Designing an antibody Fv against a LysR-type helix-turn-helix domain

A phenylalanine in a short loop between two helices was the most distinctive residue of our site, an aromatic ring with many polar neighbours. It belonged to the target, an HTH lysR-type domain-containing protein from Bacillota. Nothing here was measured: every structure and every outcome was computed.

The target sequence: MYNEQLDTFISIAESGSFSKTTEQMFISRNAVMQQINLLEKNTDLTLFIRTTHGVKLTAAGKIFLQQTKK

The starting antibody Fv: VH: EVQLVESGGDLVKPGGSLKLSCAASGFTFSDYFMSWVRQTPDKRLEWVATITSSGSITYYPDTVKGRFTISRDNAKNTLYLQMSSLKSEDTAMYYCTRLGDDEKTLVFRLDYWGQGTSVTVSS VL: NIMMTQSPSSLAVSAGEKVTMNCKSSQSAFNKYVRGDSLAWYQQKPGQSPKLLIYWVSNRASGVPDRFTGSGSGTDFTLTISSVQTEDLAVYYCHQISSQGPWTFGGGTKLEIK

The two are predicted to dock like this:
Amino acid sequence: MYNEQLDTFISIAESGSFSKTTEQMFISRNAVMQQINLLEKNTDLTLFIRTTHGVKLTAAGKIFLQQTKK
Amino acid sequence: EVQLVESGGDLVKPGGSLKLSCAASGFTFSDYFMSWVRQTPDKRLEWVATITSSGSITYYPDTVKGRFTISRDNAKNTLYLQMSSLKSEDTAMYYCTRLGDDEKTLVFRLDYWGQGTSVTVSS
Amino acid sequence: NIMMTQSPSSLAVSAGEKVTMNCKSSQSAFNKYVRGDSLAWYQQKPGQSPKLLIYWVSNRASGVPDRFTGSGSGTDFTLTISSVQTEDLAVYYCHQISSQGPWTFGGGTKLEIK
């Protein structure tokens, strides 16, 4: 089953930005944040941290990305 | 108060060009996607173009793709529509619209519309 | 492309009557990323530009009286006015915003008050 939350997760991971993901996927920023919040809740993982330079993967986020792309 | 004011509509001949402007005020323009929607003389509404908040991505229906260019200047709070190779079927009232969302829902909608600027393409 | 068909094309009712108008899409207006139908209704009174009335099927825009209700799912959507007022004379348009355009409008339903 294809998971739309994973599409959003991959887009954020590759772009480094929630805002770029909203533009690339044509969904609101609130929708992007809700999908990631649900993904983190459902997996019990923290996948992203916000930095002064944008958004970066946590260690768990890097592992999750690697497994998702397989 | 959100305001959108279009300008630049005119009478032009087929094959001509025209640039529309929309002055935005009352909100943080650079936070919002923006669109142009036109209303033809038979009162049908047709989406014409959309631009993302940064201006990095644009969308067009096939009817205008290659002839129209949407752009924005976030420093001037202004949206543009450059129209070229105009045809009689481009005759319409052109509306500047804002794509809104809110914290309660996650879906874009055209939450504010200007009063329109009239474009007539006629020999 | 999703085609939007509205019915009836026009109707006339007396003030105080209930009005129902329909909007049917040629394929689902469902947006998988927000898990909901991206369907809105717009009101255009004579001589005015359109105004947002209902979004996300059933959410009233700010300032819209509660006599206006939206409903439906999938391909079939309805706008209902429970007790029509004279100021409700307008053309009503449905509109879909899918994840990747093109975004299309219905042909409109003209409401007249007898």

I'll mark the antibody's heavy and light chains as HC and LC, each numbered sequentially rather than by an antibody scheme. A script chose the replacements, and each trial was made on the best design so far, which I'll call the incumbent. The first incumbent was the starting design, which could not be placed on the target with any confidence.

1. With HC F33Q, the predicted interface was likely worse than the incumbent's. This replacement exchanged an aromatic ring in CDR-H1 for a flexible, polar amide. Neither design settled into a reliable pose, so I have no contacts to explain the result. HC Phe33 stayed.

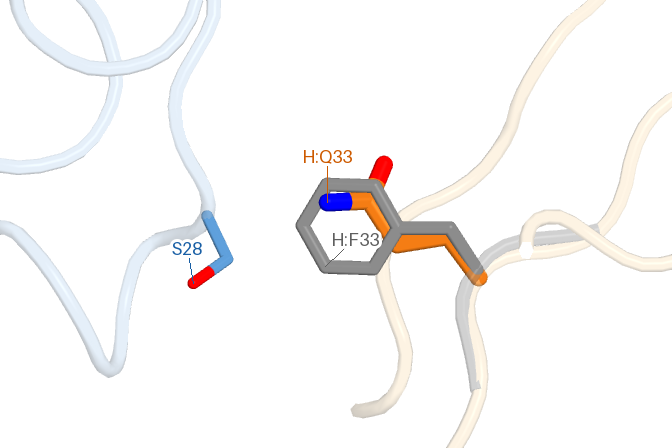
HC F33Q near target Ser28, with the old binder laid onto the new pose, the old side chain gray, the new one orange and the target's residue blue. The close-ups each come from a single predicted structure, whose polar contacts are dashed; the discussion ignores those that don't recur across predictions.

2. HC S54N + D101Y was predicted to weaken binding. A small hydroxyl side chain in CDR-H2 became an amide, and a carboxylate in CDR-H3 became a bulky phenol. The antibody's placement remained uncertain, and since the replacements came together, neither could be blamed alone. Both were dropped.

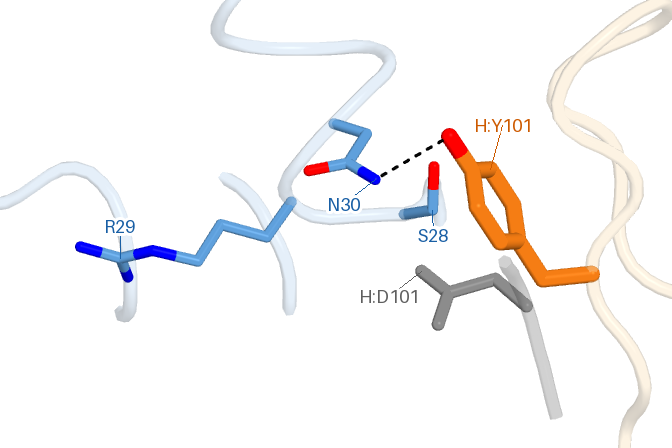
HC D101Y with target Ser28, Arg29 and Asn30.

3. HC S53M was classed as affinity-enhancing in the prediction. For the first time, we had a pose worth reading. HC Met53, in CDR-H2, lay against Ser19, Thr22 and Glu23 on one face of a target helix, and its backbone hydrogen-bonded to that glutamate. Methionine is long, flexible and uncharged, so it plausibly covered a stretch of helix that serine was too short to reach. This variant became the incumbent.

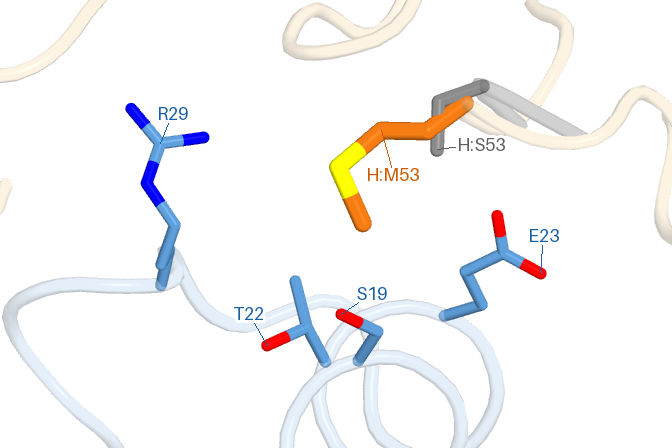
HC S53M with target Ser19, Thr22, Glu23 and Arg29.

4. The HC D101G variant's modelled affinity probably sank below the incumbent's. HC Asp101, in CDR-H3, had rested against Ser28 in the target's loop, whereas glycine only grazed target Asn30. Removing the side chain gave up that packing and may also have loosened CDR-H3, since glycine allows many more backbone conformations. The aspartate stayed.

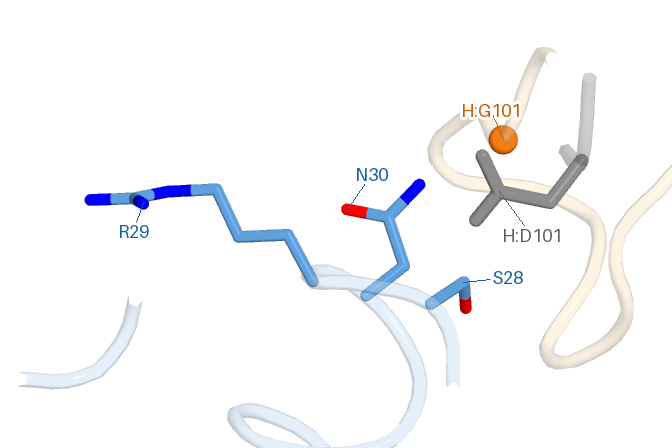
HC D101G beside target Ser28, Arg29 and Asn30.

5. The HC L106P variant was predicted to bind the target far better. HC Leu106, in CDR-H3, had made a backbone hydrogen bond to target Ser28 and leaned on Asn30, Ala31 and Gln34 in the helix that follows. Proline kept only the packing against target Asn30 and Ala31, so the contacts at this position did not explain the gain. My inference is that its ring, which restricts the backbone, held CDR-H3 in a shape that suited the site. HC Pro106 was carried forward with HC Met53.

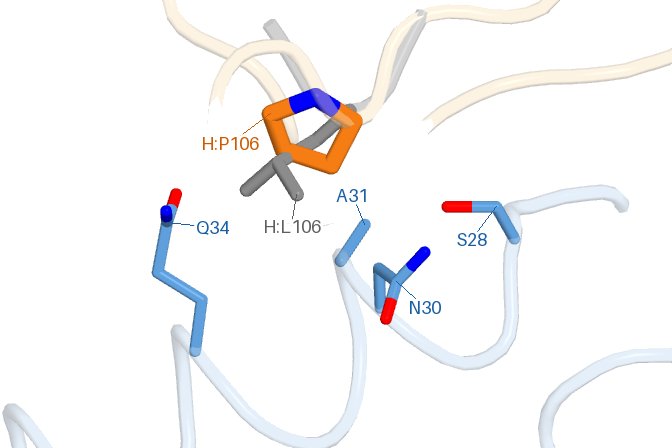
HC L106P with target Ser28, Asn30, Ala31 and Gln34.

6. In the HC D102R + F108Y variant, predicted recognition of the target was far poorer. Both positions lay in CDR-H3. HC Asp102 had only brushed target Asn30, and arginine there brought a positive charge close to target Arg29. HC Tyr108 kept the phenylalanine's packing against target Phe26, Ile27 and Ser28 and added a hydrogen bond to the Ile27 backbone. But the pose shifted, and HC Asp101 lost its hydrogen bonds to target Ser28 and Asn30. Charge repulsion, the extra hydroxyl or both could have been responsible, and neither replacement was kept.

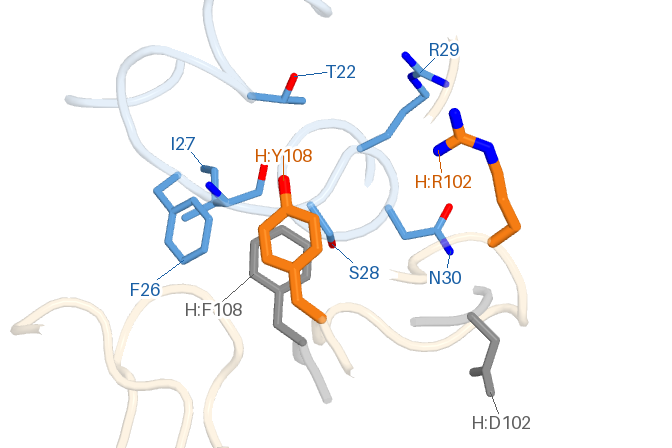
HC D102R + F108Y with target Thr22 and the stretch from Phe26 to Asn30.

7. For HC M53R, the computed interface was likely worse than the incumbent's. Arginine traded methionine's packing along the target helix for hydrogen bonds to Ser19 and Thr22. The backbone bond to target Glu23 survived, and HC Thr52 gained a hydrogen bond to the same residue. However, the arginine also lay against target Arg29. The new bonds apparently did not repay the lost packing and the meeting of like charges, and methionine stayed.

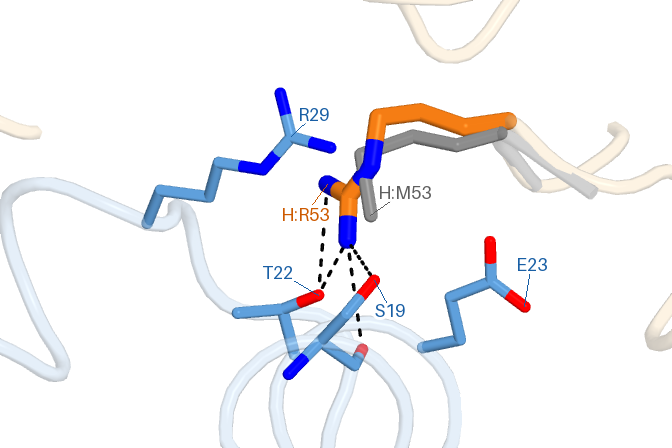
HC M53R with target Ser19, Thr22, Glu23 and Arg29.

8. HC P106S weakened predicted binding. Serine touched target Asn30 and Ala31 as proline had, and it added a backbone hydrogen bond to target Ser28 and another hydrogen bond to target Gln34. Notice that extra hydrogen bonds again failed to make a better design. This fitted the idea that proline's value lay in restraining the loop, and the incumbent kept it.

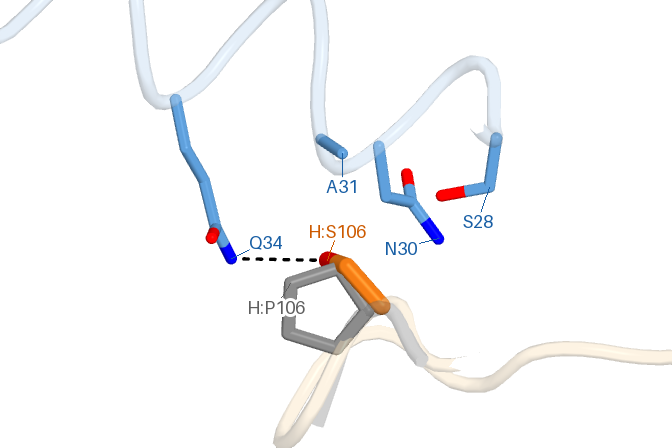
HC P106S beside target Ser28, Asn30, Ala31 and Gln34.

9. HC F108S came out of the computation as strongly affinity-reducing. HC Phe108 had lain across Phe26, Ile27 and Ser28, the target's loop between the helices. With serine in its place, the antibody no longer had a dependable pose. A small hydroxyl side chain presumably could not cover that largely hydrophobic patch, which suggested that the ring anchored the interface. It was retained.

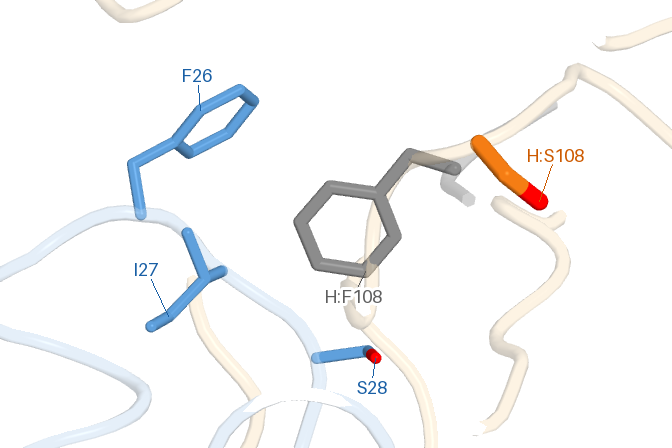
HC F108S with target Phe26, Ile27 and Ser28, the variant laid onto the earlier design's pose.

10. The HC S56R variant's predicted affinity probably stayed level with the incumbent's. HC Ser56, in CDR-H2, had hydrogen-bonded to target Glu23. Arginine made a salt bridge to it instead, and HC Thr52 gained a hydrogen bond to it as well. The cost of desolvating and ordering a long, charged side chain may have cancelled the attraction. Serine stayed.

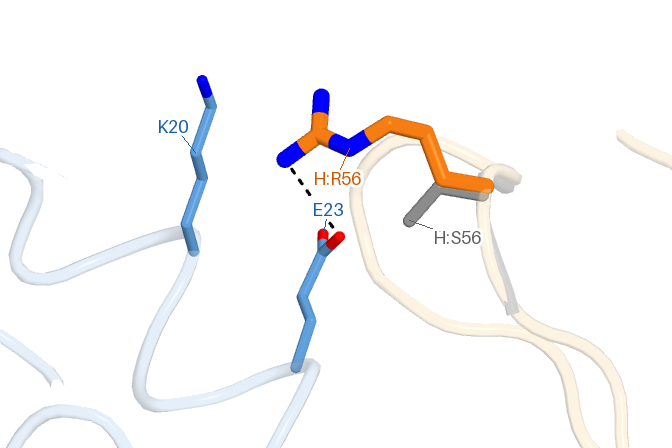
HC S56R with target Lys20 and Glu23.

11. The HC E103L + P106L variant was expected to bind far worse. HC Glu103, in CDR-H3, had made only glancing contact with target Asn30 and Gln34, and leucine there merely skimmed Asn30. HC Leu106 recovered its earlier contacts. Meanwhile, HC Asp101 gave up its hydrogen bonds to target Ser28 and Asn30 and paired with target Arg29. Undoing the proline was a plausible cause, given trial 5, although the other replacement may have contributed. Both were discarded.

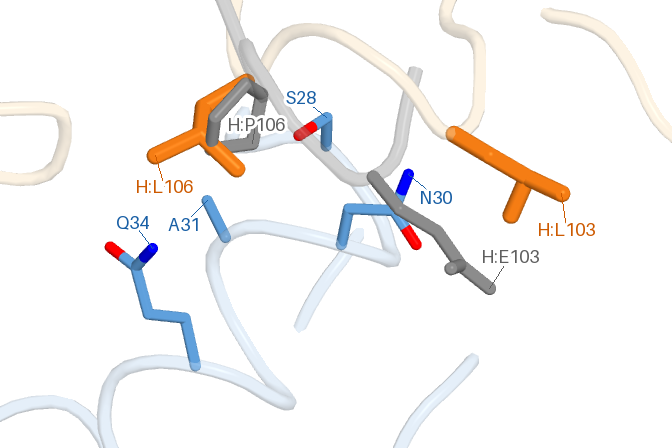
HC E103L + P106L with target Ser28, Asn30, Ala31 and Gln34.

12. In the HC D101S variant, modelled recognition of the target was much poorer. In this incumbent, HC Asp101 both packed against and hydrogen-bonded to target Ser28 and Asn30, while serine managed only a hydrogen bond to Asn30. A carboxylate can accept hydrogen bonds from several directions, and a negative charge generally suits the start of a helix. A shorter, neutral side chain probably could not bridge loop and helix in the same way. Aspartate was kept.

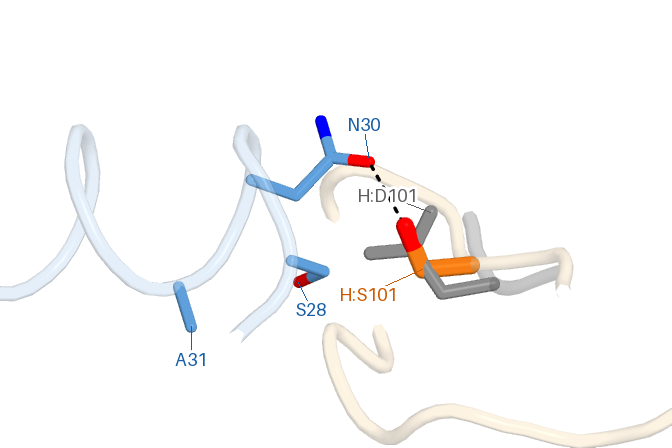
HC D101S with target Ser28, Asn30 and Ala31.

13. With HC E103W + LC W103Q, the predicted interface was likely better than the incumbent's. Where glutamate had hardly reached the target, HC Trp103 spread over target Asn30, Met33 and Gln34 and made a backbone hydrogen bond to Gln34. In CDR-L3, LC Trp103 had touched target Phe26, but its glutamine successor found no lasting contact. Elsewhere, LC Tyr33 gained packing against target Asp7, while HC Ile57 left target Gln24 and HC Leu99 left target Phe26. The broad indole on the helix may have outweighed those losses, but no trial separated the two replacements. Both entered the new incumbent.

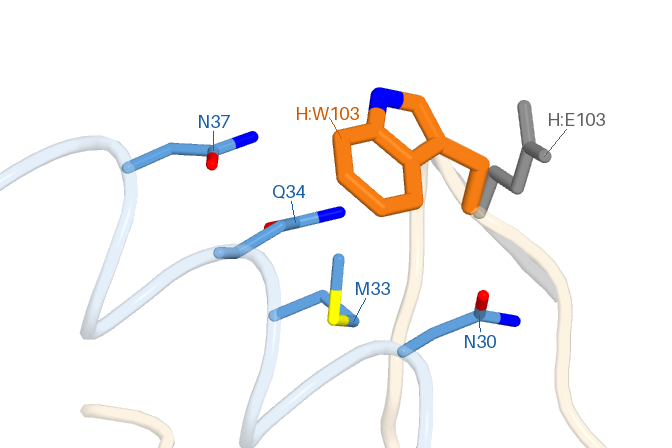
HC E103W with target Asn30, Met33, Gln34 and Asn37.

14. HC M53R, tried on this new incumbent, was computed to weaken binding. Arginine touched and hydrogen-bonded to target Thr22 and kept the backbone bond to target Glu23, but it lost methionine's packing against target Ser19 and Glu23. Once more it sat against target Arg29. Although HC Leu99 regained contact with target Phe26, the result again suggested that a positive charge was poorly suited here. Methionine remained.

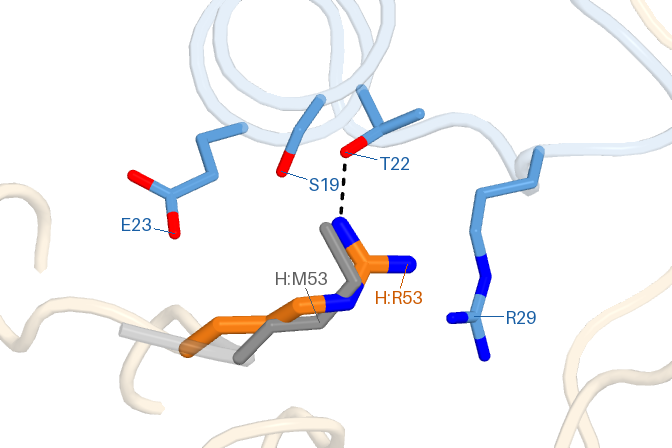
HC M53R among target Ser19, Thr22, Glu23 and Arg29.

15. HC P106F was predicted to be affinity-reducing. By now, HC Pro106 lay against target Asn30, Ala31 and Gln34 and made a backbone hydrogen bond to target Ser28. Phenylalanine kept the packing but lost the bond. In addition, HC Trp103 lost its hold on target Gln34, and LC Tyr33 its packing against target Gln35. A bulkier residue with a freer backbone seemed to have unsettled those contacts, and proline stayed.

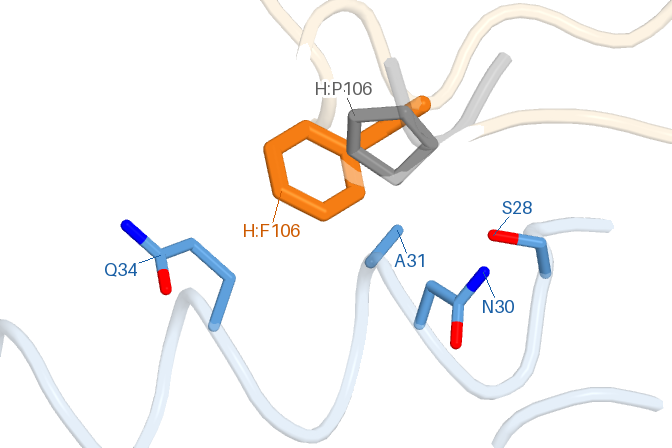
HC P106F with target Ser28, Asn30, Ala31 and Gln34.

16. The HC M53R + R109Y variant's computed affinity probably fell far below the incumbent's. HC Arg53 again gave up methionine's packing and approached target Arg29. HC position 109, in CDR-H3, had no persistent target contact as either arginine or tyrosine, yet HC Asp101 lost its hydrogen bonds to target Ser28 and Asn30. Since the drop exceeded that for HC M53R alone, HC R109Y may have added indirect harm by reshaping the loop. Neither was kept.

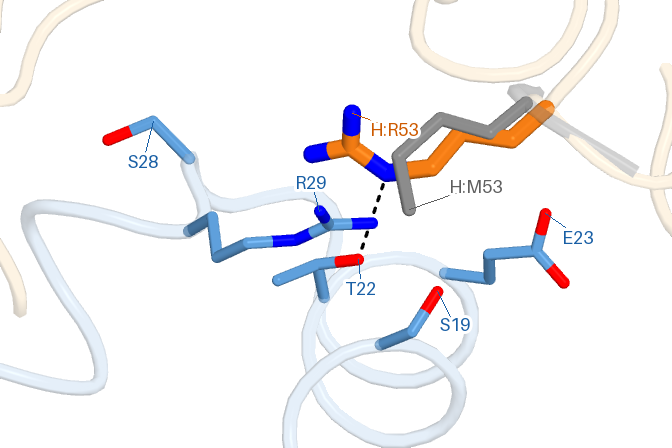
HC M53R with target Ser19, Thr22, Glu23, Ser28 and Arg29.

17. The HC T105S variant was predicted to bind about as well as the incumbent. Neither threonine nor serine at this CDR-H3 position engaged the target consistently, so losing a methyl group presumably mattered little. The incumbent was unchanged.

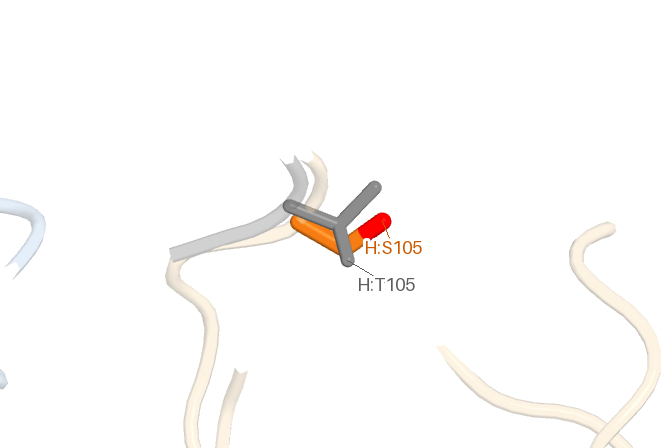
HC T105S, with no target residue close enough to be drawn.

The best design overall was therefore the one from trial 13, carrying HC S53M + E103W + L106P and LC W103Q. It was predicted to bind far better than the starting design, with moderate confidence in the modelled interface.

Its sequence: VH: EVQLVESGGDLVKPGGSLKLSCAASGFTFSDYFMSWVRQTPDKRLEWVATITMSGSITYYPDTVKGRFTISRDNAKNTLYLQMSSLKSEDTAMYYCTRLGDDWKTPVFRLDYWGQGTSVTVSS VL: NIMMTQSPSSLAVSAGEKVTMNCKSSQSAFNKYVRGDSLAWYQQKPGQSPKLLIYWVSNRASGVPDRFTGSGSGTDFTLTISSVQTEDLAVYYCHQISSQGPQTFGGGTKLEIK

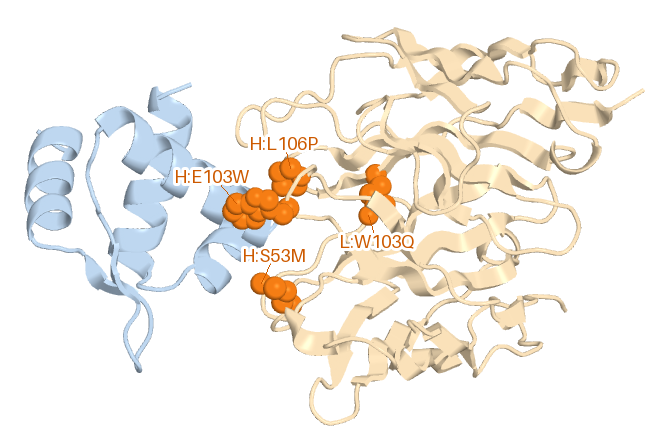
The whole final complex, with the target pale blue, the binder pale orange and the side chains that differ from the start as orange spheres.

So what did this target want from a binder? At its loop, from Phe26 to Ser28, the predictions favored hydrophobic cover, notably the ring of HC Phe108. HC Phe33, HC Thr50, HC Tyr59 and LC Ile97 also gathered around target Phe26. On the helix before the loop, they favored a long, uncharged side chain such as HC Met53, with HC Ser54 and HC Ser56 supplying hydrogen bonds to target Glu23.

Toward the helix after the loop, the predictions favored aspartate at HC 101 to bridge target Ser28 and Asn30, and proline at HC 106 over leucine, serine or phenylalanine. Tryptophan at HC 103 covered that helix, though its support came only from a paired replacement. LC Lys32 and LC Tyr33 extended the interface toward the target's N-terminus but were never varied.

The predictions argued against placing arginine near target Arg29, shrinking HC Asp101 or HC Phe108, and giving up HC Pro106. Several of the largest predicted losses came with HC Asp101 losing its hydrogen bonds to target Ser28 and Asn30, even when the replacements lay elsewhere. New hydrogen bonds seemed a poor trade whenever they came at the cost of packing or loop shape.